# Substitutions in a nanobody against Cas2

The starting design was a 123-residue nanobody modelled against the CRISPR-associated endonuclease Cas2 from an unclassified Candidatus Nitrotoga. It sat on a mostly helical surface, with CDR1 against one helix, CDR2 at the end of another, and CDR3 reaching across both. All structures and binding effects here, however plausible, were computed rather than measured.

Target sequence: MLTMICYDITDDRRRNKVARLLEGWGKRVQESVFECHITAIQQRQIFSGIAALIDAEQDKVRYYALCGKDRGKLQILGKGCKTQDIAYWLS

Starting nanobody: QVQLVESGGGLVQAGGSLRLSCTASGRTDLIVYMAWFRQAPGKERDRVSAISANGDRTWYHDSVKGRFTISRDNAKNTVYLQMNSLKPEDTAVYYCAAVGPDNDPYSNDYDYWGQGTQVTVSS

The two are predicted to dock like this:
């Protein structure tokens, strides 16, 4: 299952630890966004690990699990993808 | 804390094969990478191979590429090192190690270490 993990963590130390943890679980696709191809068991492990690293009063972390039908709706725009339109289908 | 338990070491003839196993328990949700290190007498401890927590990324020291394969079984929290075409130069104590987010997985500064298992390759 493709799981997108997005975070907004202002403290540099906590943010770097979350990013380093997620490097073991997925691919960093933007500064604070990871794509992880993980099982439900692994998703619970990641959630537990991130929860241990963040400050729940200050930090924001969001998880988006994409089923097979929804993966085809993911669209990417960037310097290498000039022919693609922007689509925000998860907001 | 993370506990690491190794098995599978032993004596083998050159050209032979061994499979090392390492089972992790405890706070495994903070593991970023697991790795095998080895230390021969009189030498520094060197990283032999590493695997990411989800198993998607692997790394091999040049001296073992094509002969050793690291893999993991996420359901068992177990990492394996399949060692084929063994050479006398592979003789060492092999250590399982794990690193969390506080340290660089590409250095030798891992957080958690197993007890080590002897691998001896005879001519």
């Amino acid at each position: 299952m493709l799981t997108m993990i997005c975070y907004d963590i202002t403290d540099d130390r906590r943010r770097n630890k979350v990013a380093r943890l997620l490097e073991g679980w997925g691919k960093r696709v933007q500064e604070s966004v990871f794509e992880c191809h993980i099982t439900a068991i692994q998703q619970r492990q990641i959630f537990s690990g991130i929860a241990a690293l963040i400050d729940a009063e200050q930090d924001k972390v969001r998880y988006y699990a994409l089923c097979g039908k929804d993966r085809g709706k993911l669209q990417i725009l960037g310097k290498g993808c000039k022919t693609q339109d922007i689509a925000y289908w998860l907001s | 804390q993370v506990q690491l338990v190794e098995s599978g070491g032993g004596l083998v003839q050159a050209g032979g094969s061994l499979r090392l196993s390492c089972t992790a328990s405890g706070r495994t949700d903070l593991i970023v990478y697991m790795a095998w290190f080895r230390q021969a007498p009189g030498k520094e401890r060197d990283r032999v191979s590493a695997i990411s927590a989800n198993g998607d990324r692997t790394w091999y020291h040049d001296s073992v590429k094509g002969r050793f394969t690291i893999s993991r079984d996420n359901a068992k929290n177990t990492v394996y090192l399949q060692m084929n075409s063994l050479k006398p130069e592979d003789t060492a104590v092999y250590y399982c190690a794990a690193v969390g987010p506080d340290n660089d997985p590409y250095s030798n500064d891992y957080d958690y270490w197993g007890q080590g298992t002897q691998v001896t390759v005879s001519s």

Numbering is sequential along each chain, without an antibody scheme. Substitutions always refer to the binder, and each candidate was compared with the current lead, initially the starting design.

## D29N + P101K

Asp29 in CDR1 hydrogen-bonded to target Ser48 and the Gly49 backbone, while Pro101 in CDR3 packed against target Lys17, Leu21 and Leu53. The predicted outcome was a large decline in binding, with no reliable pose. Losing proline's compact, rigid ring beside those leucines may have contributed.

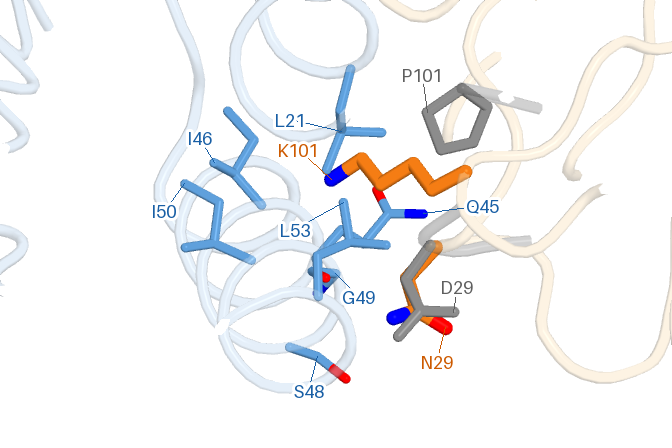
D29N + P101K overlaid on the earlier pose near target Leu21, Ser48 and Leu53, with old side chains gray, new ones orange and target residues blue. The close-ups each come from a single predicted structure, whose polar contacts are dashed; the text follows the consensus of the predictions, so the two can differ.

## D29F + V32L

Besides Asp29, this candidate changed CDR1's Val32, which rested on target Arg20 and Leu21. The computed verdict was strongly detrimental, and the binder's placement became uncertain. Phenylalanine lacks aspartate's hydrogen-bonding groups, and leucine may have fitted valine's space poorly.

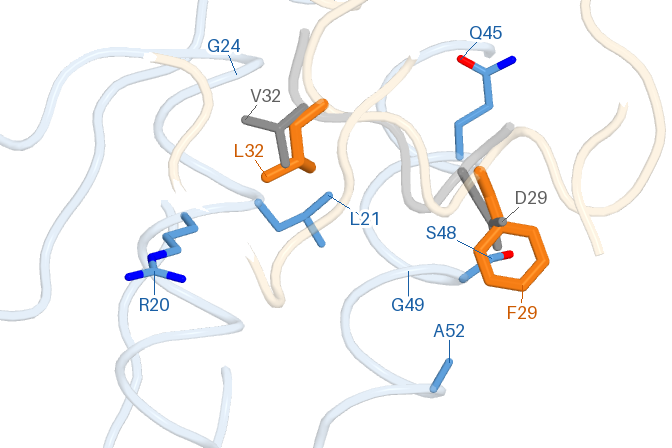
D29F + V32L near target Arg20, Leu21 and Ser48.

## I31P + A53G

Ile31 in CDR1 grazed target Leu21 and Trp25. Ala53 in CDR2 packed on that tryptophan and made a backbone hydrogen bond with target Gly24. Following these substitutions, the complex was predicted to be much less stable, with no dependable pose. Proline could have distorted CDR1, while glycine removed a packing methyl group.

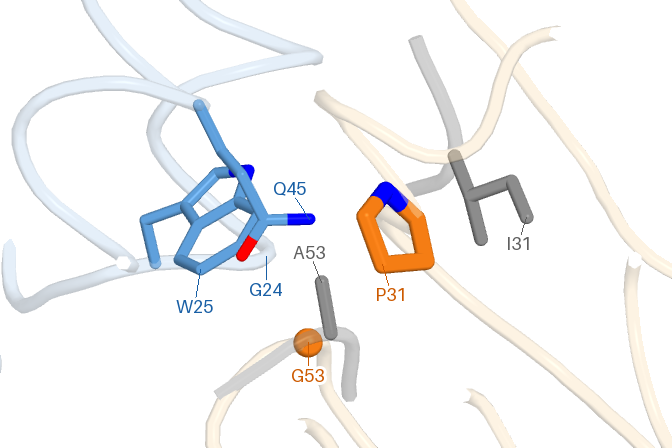
I31P + A53G overlaid on the earlier pose near target Gly24 and Trp25.

## D102G + S107E

In CDR3, Asp102 formed a salt bridge with target Lys17, whereas Ser107 had no lasting contact. Predicted binding fell sharply, and no convincing arrangement emerged. Removing the charge pair is the obvious suspect, although S107E was not tested separately.

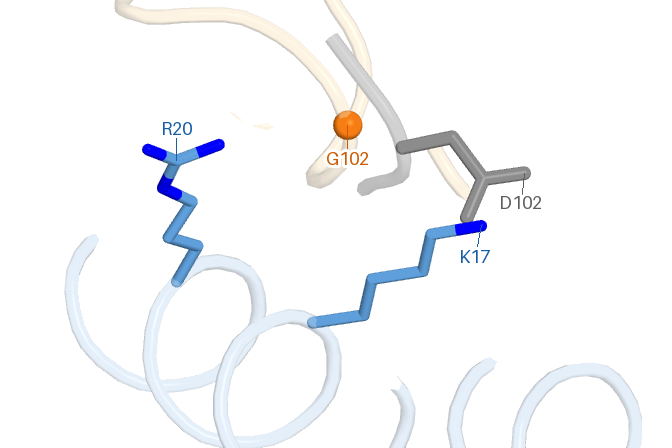
D102G near target Lys17 and Arg20.

## D29W + L30F

Asp29 lay against target Gln45, Ser48 and Gly49, and neighbouring Leu30 against target Gly49 and Leu53. This candidate was judged detrimental in the model, and its pose was unresolved. The aromatic rings may have been too bulky for such a close approach to the helix.

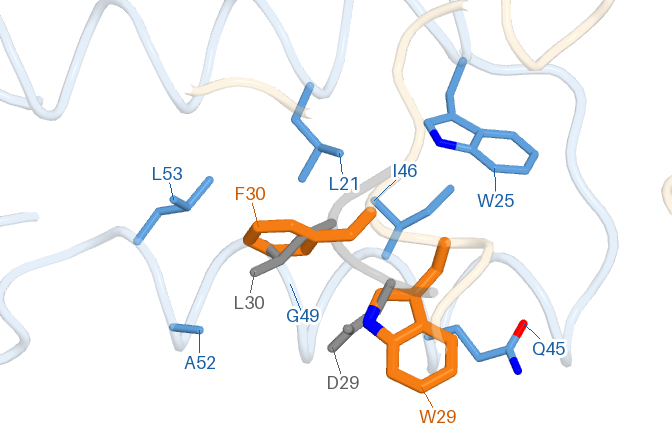
D29W + L30F near target Gln45, Gly49 and Leu53.

## T28F + P101N

Thr28 in CDR1 only brushed target Gln45, while Pro101 combined its packing with a backbone hydrogen bond to target Arg20. The resulting complex was expected to be far less stable and could not be placed reliably. Polar asparagine probably suited the target's leucines poorly.

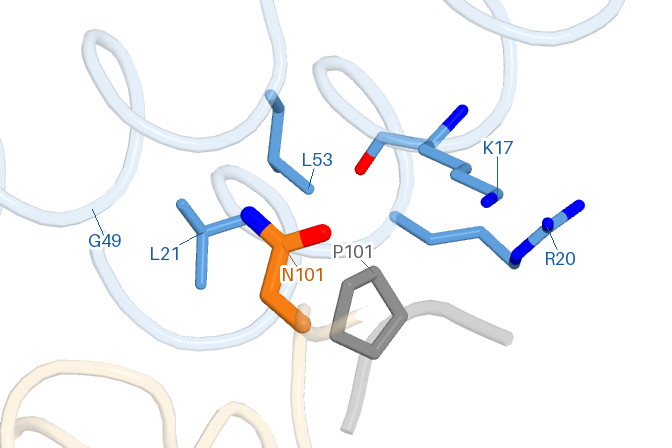
P101N overlaid on the earlier pose near target Arg20, Leu21 and Leu53.

## I31W + V32A

Ile31 was marginal to the interface, but Val32 packed on target Arg20 and Leu21. Binding was predicted to decline steeply, with no trustworthy pose. Since enlarging Val32 had also accompanied a loss, its size may matter, although tryptophan could have disturbed the loop itself.

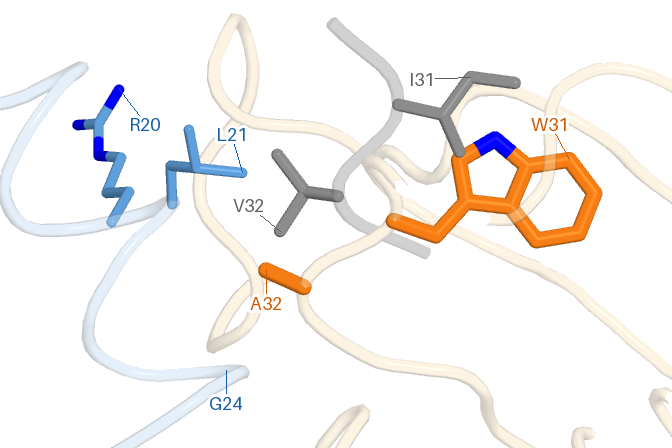
I31W + V32A near target Arg20, Leu21 and Gly24.

## D29T + V32H

These substitutions replaced Asp29, the partner of target Ser48, and Val32, which lay on target Leu21. The modelled verdict was heavily unfavorable, leaving the contacts unknown. Threonine is shorter than aspartate and uncharged, and histidine brought polarity to a nonpolar contact; either could have hurt.

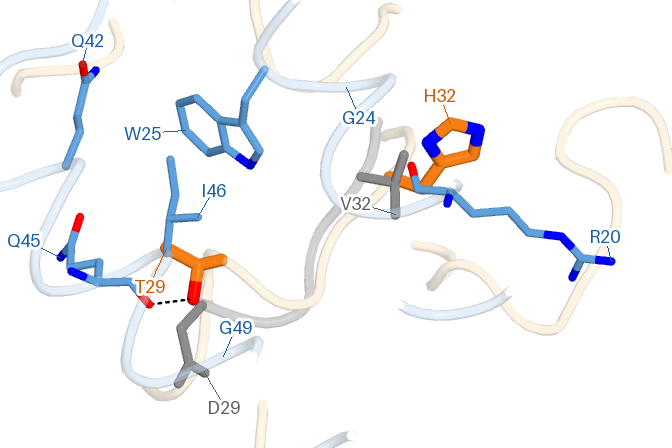
D29T + V32H near target Arg20, Gln45 and Gly49.

## S52M + R57I

In CDR2, Ser52 sat against target Gly24, and Arg57 hydrogen-bonded to the backbone of target Glu23 and Gly26. The complex was predicted to become less stable, and its geometry was uncertain. Isoleucine's side chain cannot donate those bonds, and methionine may have crowded the glycine.

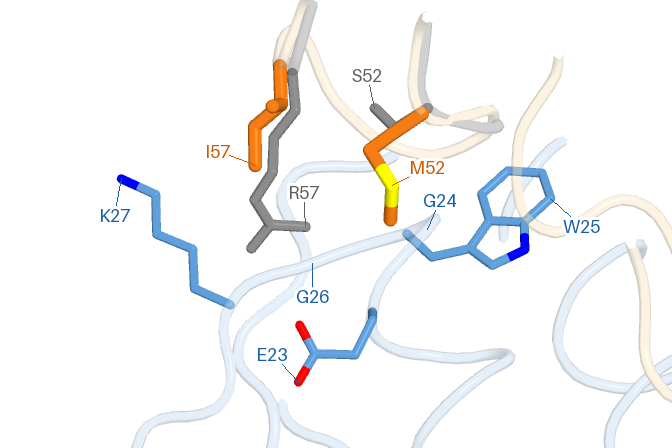
S52M + R57I overlaid on the earlier pose near target Glu23, Gly24 and Gly26.

## D29S + S52Y

Both original residues lay against target glycines, Asp29 on Gly49 and Ser52 on Gly24. The computed outcome was a large drop in binding, without a credible pose. A glycine lets a partner come very close, so tyrosine plausibly lacked room, while serine may not have reproduced aspartate's hydrogen bonds.

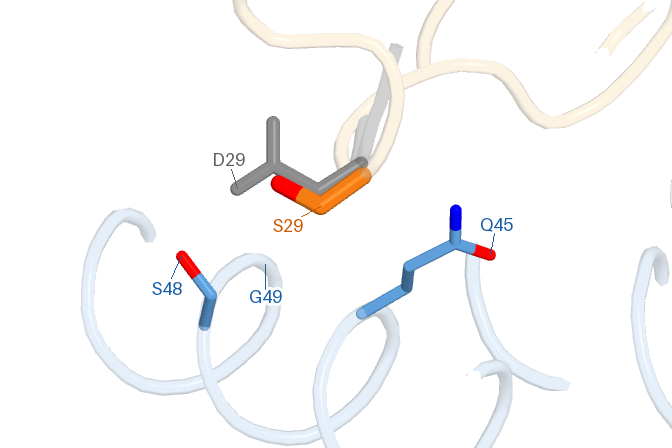
D29S near target Gln45, Ser48 and Gly49.

## A53P + P101S

Ala53 bonded through its backbone to target Gly24, and Pro101 covered target Leu21 and Leu53. The prediction rated this pair strongly detrimental and settled on no clear pose. Proline at 53 has no backbone NH and restricts the turn, while serine at 101 offers little nonpolar surface.

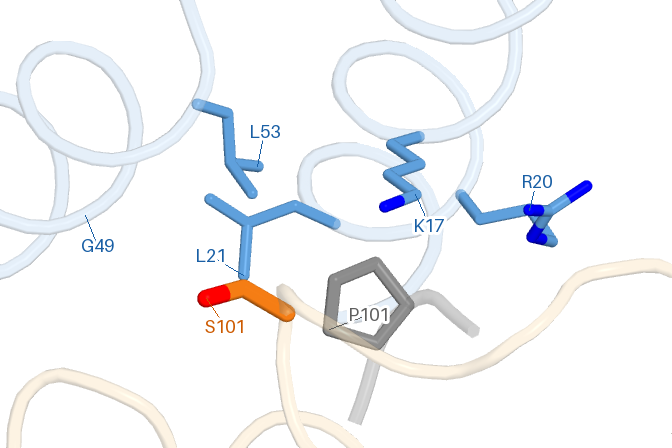
P101S overlaid on the earlier pose near target Lys17, Leu21 and Leu53.

## N103H + N108D

In CDR3, Asn103 barely reached target Arg20, and Asn108 had no persistent contact. Following these substitutions, the complex was predicted to be more stable, and this candidate became the current lead. His103 still only grazed the arginine and Asp108 made no steady contact, so their contacts do not explain the gain.

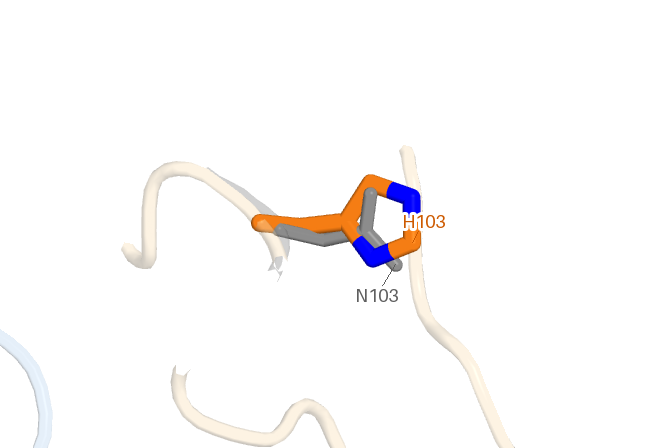
N103H, with no target residue close enough to be drawn.

## S52Q + P101L

Ser52 adjoined target Gly24, and Pro101 occupied the patch at target Leu21 and Leu53. Against the new lead, predicted binding declined greatly, and the pose was unreliable. Leucine is nonpolar too, so proline's shape may matter, but another long side chain at 52 could also explain the loss.

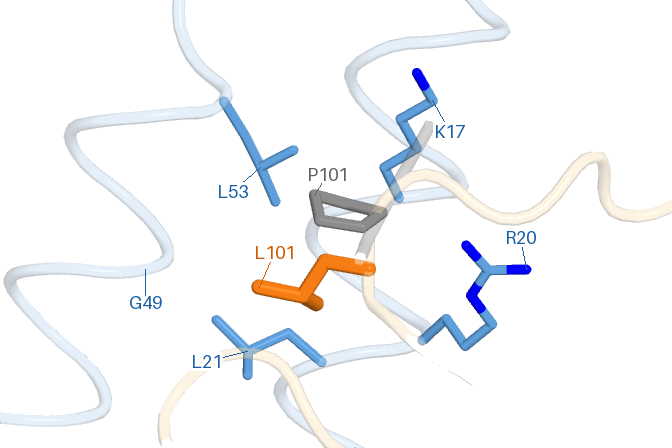
P101L near target Lys17, Leu21 and Leu53.

## R27I + N54W

Arg27 in CDR1 skimmed target Ser48 and Ala52. Asn54 in CDR2 packed on target Trp25 and hydrogen-bonded to the backbone of target Gly24 and Trp25. The computed verdict was severely detrimental, with no well-defined placement. Tryptophan may have been too large for this turn.

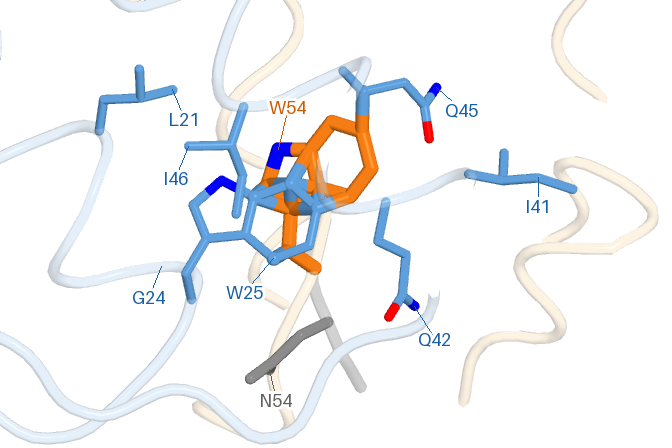
N54W near target Gly24, Trp25 and Gln42.

## N54G + R57K

Asn54 engaged target Gly24 and Trp25. In the current lead, Arg57 formed a salt bridge with target Glu23 as well as its hydrogen bonds to the target backbone. With both replaced, the complex was predicted to be far more stable, and this candidate took the lead.

Gly54 kept the backbone bond to target Gly24 but gave up the Trp25 contacts, while Lys57 preserved arginine's interactions. Neither gained a contact. Glycine may have relaxed the turn, which would fit the loss seen with tryptophan, but neither substitution can be credited alone.

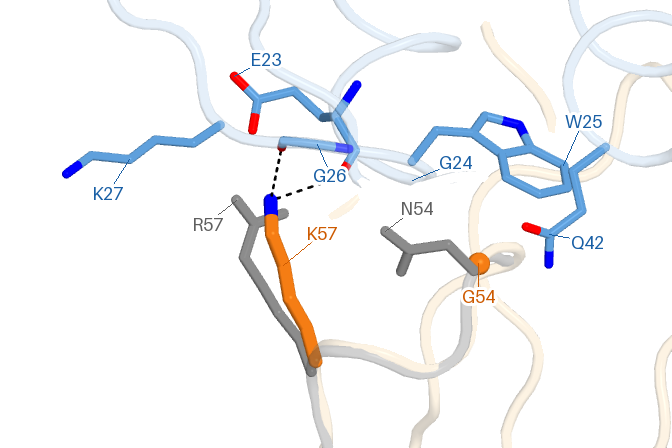
N54G + R57K near target Glu23, Gly24, Trp25 and Gly26.

## Y33V + D56Y

Tyr33 in CDR1 lightly touched target Glu23, and Asp56 in CDR2 brushed target Gly24, Trp25 and Gly26. The predicted outcome was a decline in binding, so the lead stood.

Val33 made no steady contact. Tyr56 packed on target Trp25 and Gly26 and hydrogen-bonded to the backbone of target Glu23 and Gly26, while Lys57 lost its bonds to those same residues. Tyrosine apparently displaced the lysine, so its new contacts came at a cost.

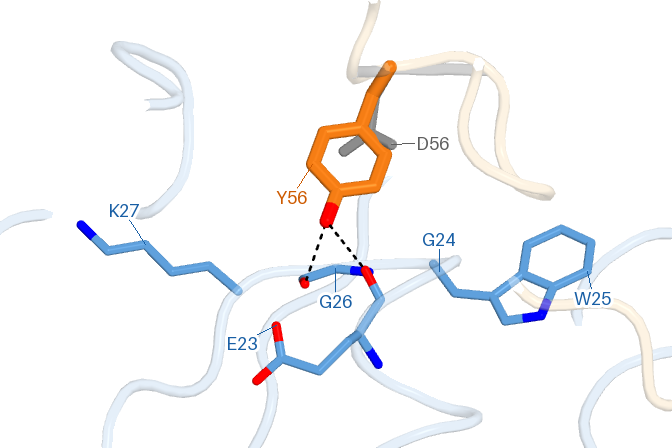
D56Y near target Glu23, Trp25 and Gly26, with the old binder overlaid on the new pose.

## The resulting design

The best design carried N54G + R57K + N103H + N108D. It was predicted to bind far better than the start, with a confidently modelled interface.

Final nanobody: QVQLVESGGGLVQAGGSLRLSCTASGRTDLIVYMAWFRQAPGKERDRVSAISAGGDKTWYHDSVKGRFTISRDNAKNTVYLQMNSLKPEDTAVYYCAAVGPDHDPYSDDYDYWGQGTQVTVSS

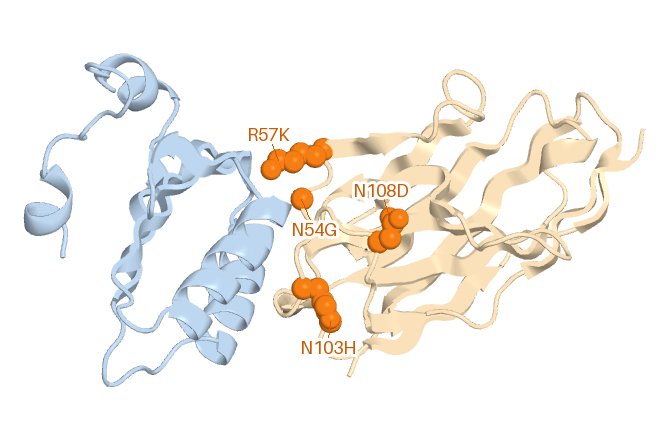
The whole final complex, with the target pale blue, the binder pale orange and side chains differing from the start as orange spheres.

## What this target wants from a binder

Substitutions came in pairs, so preferences at single positions are inferences. The predictions favor compact nonpolar side chains, binder Leu30, Val32 and Pro101, over the patch formed by target Leu21, Gly49 and Leu53. Around it they favor binder Asp29 hydrogen-bonding to target Ser48, and binder Asp102 pairing with target Lys17. In the final model, binder Pro105 also packed on target Arg20, and binder Tyr106 hydrogen-bonded to target Glu23.

At target Gly24 and Trp25, the predictions favor a close CDR2 approach through small residues: Ser52, Ala53 and Gly54. Binder position 57 appears to need a long, positive side chain, such as lysine, that reaches target Glu23 and the nearby backbone.

They argue against bulk facing the target's glycines, replacing binder Asp29, Val32 or Pro101, and adding side chains that compete with binder Lys57 for its partners.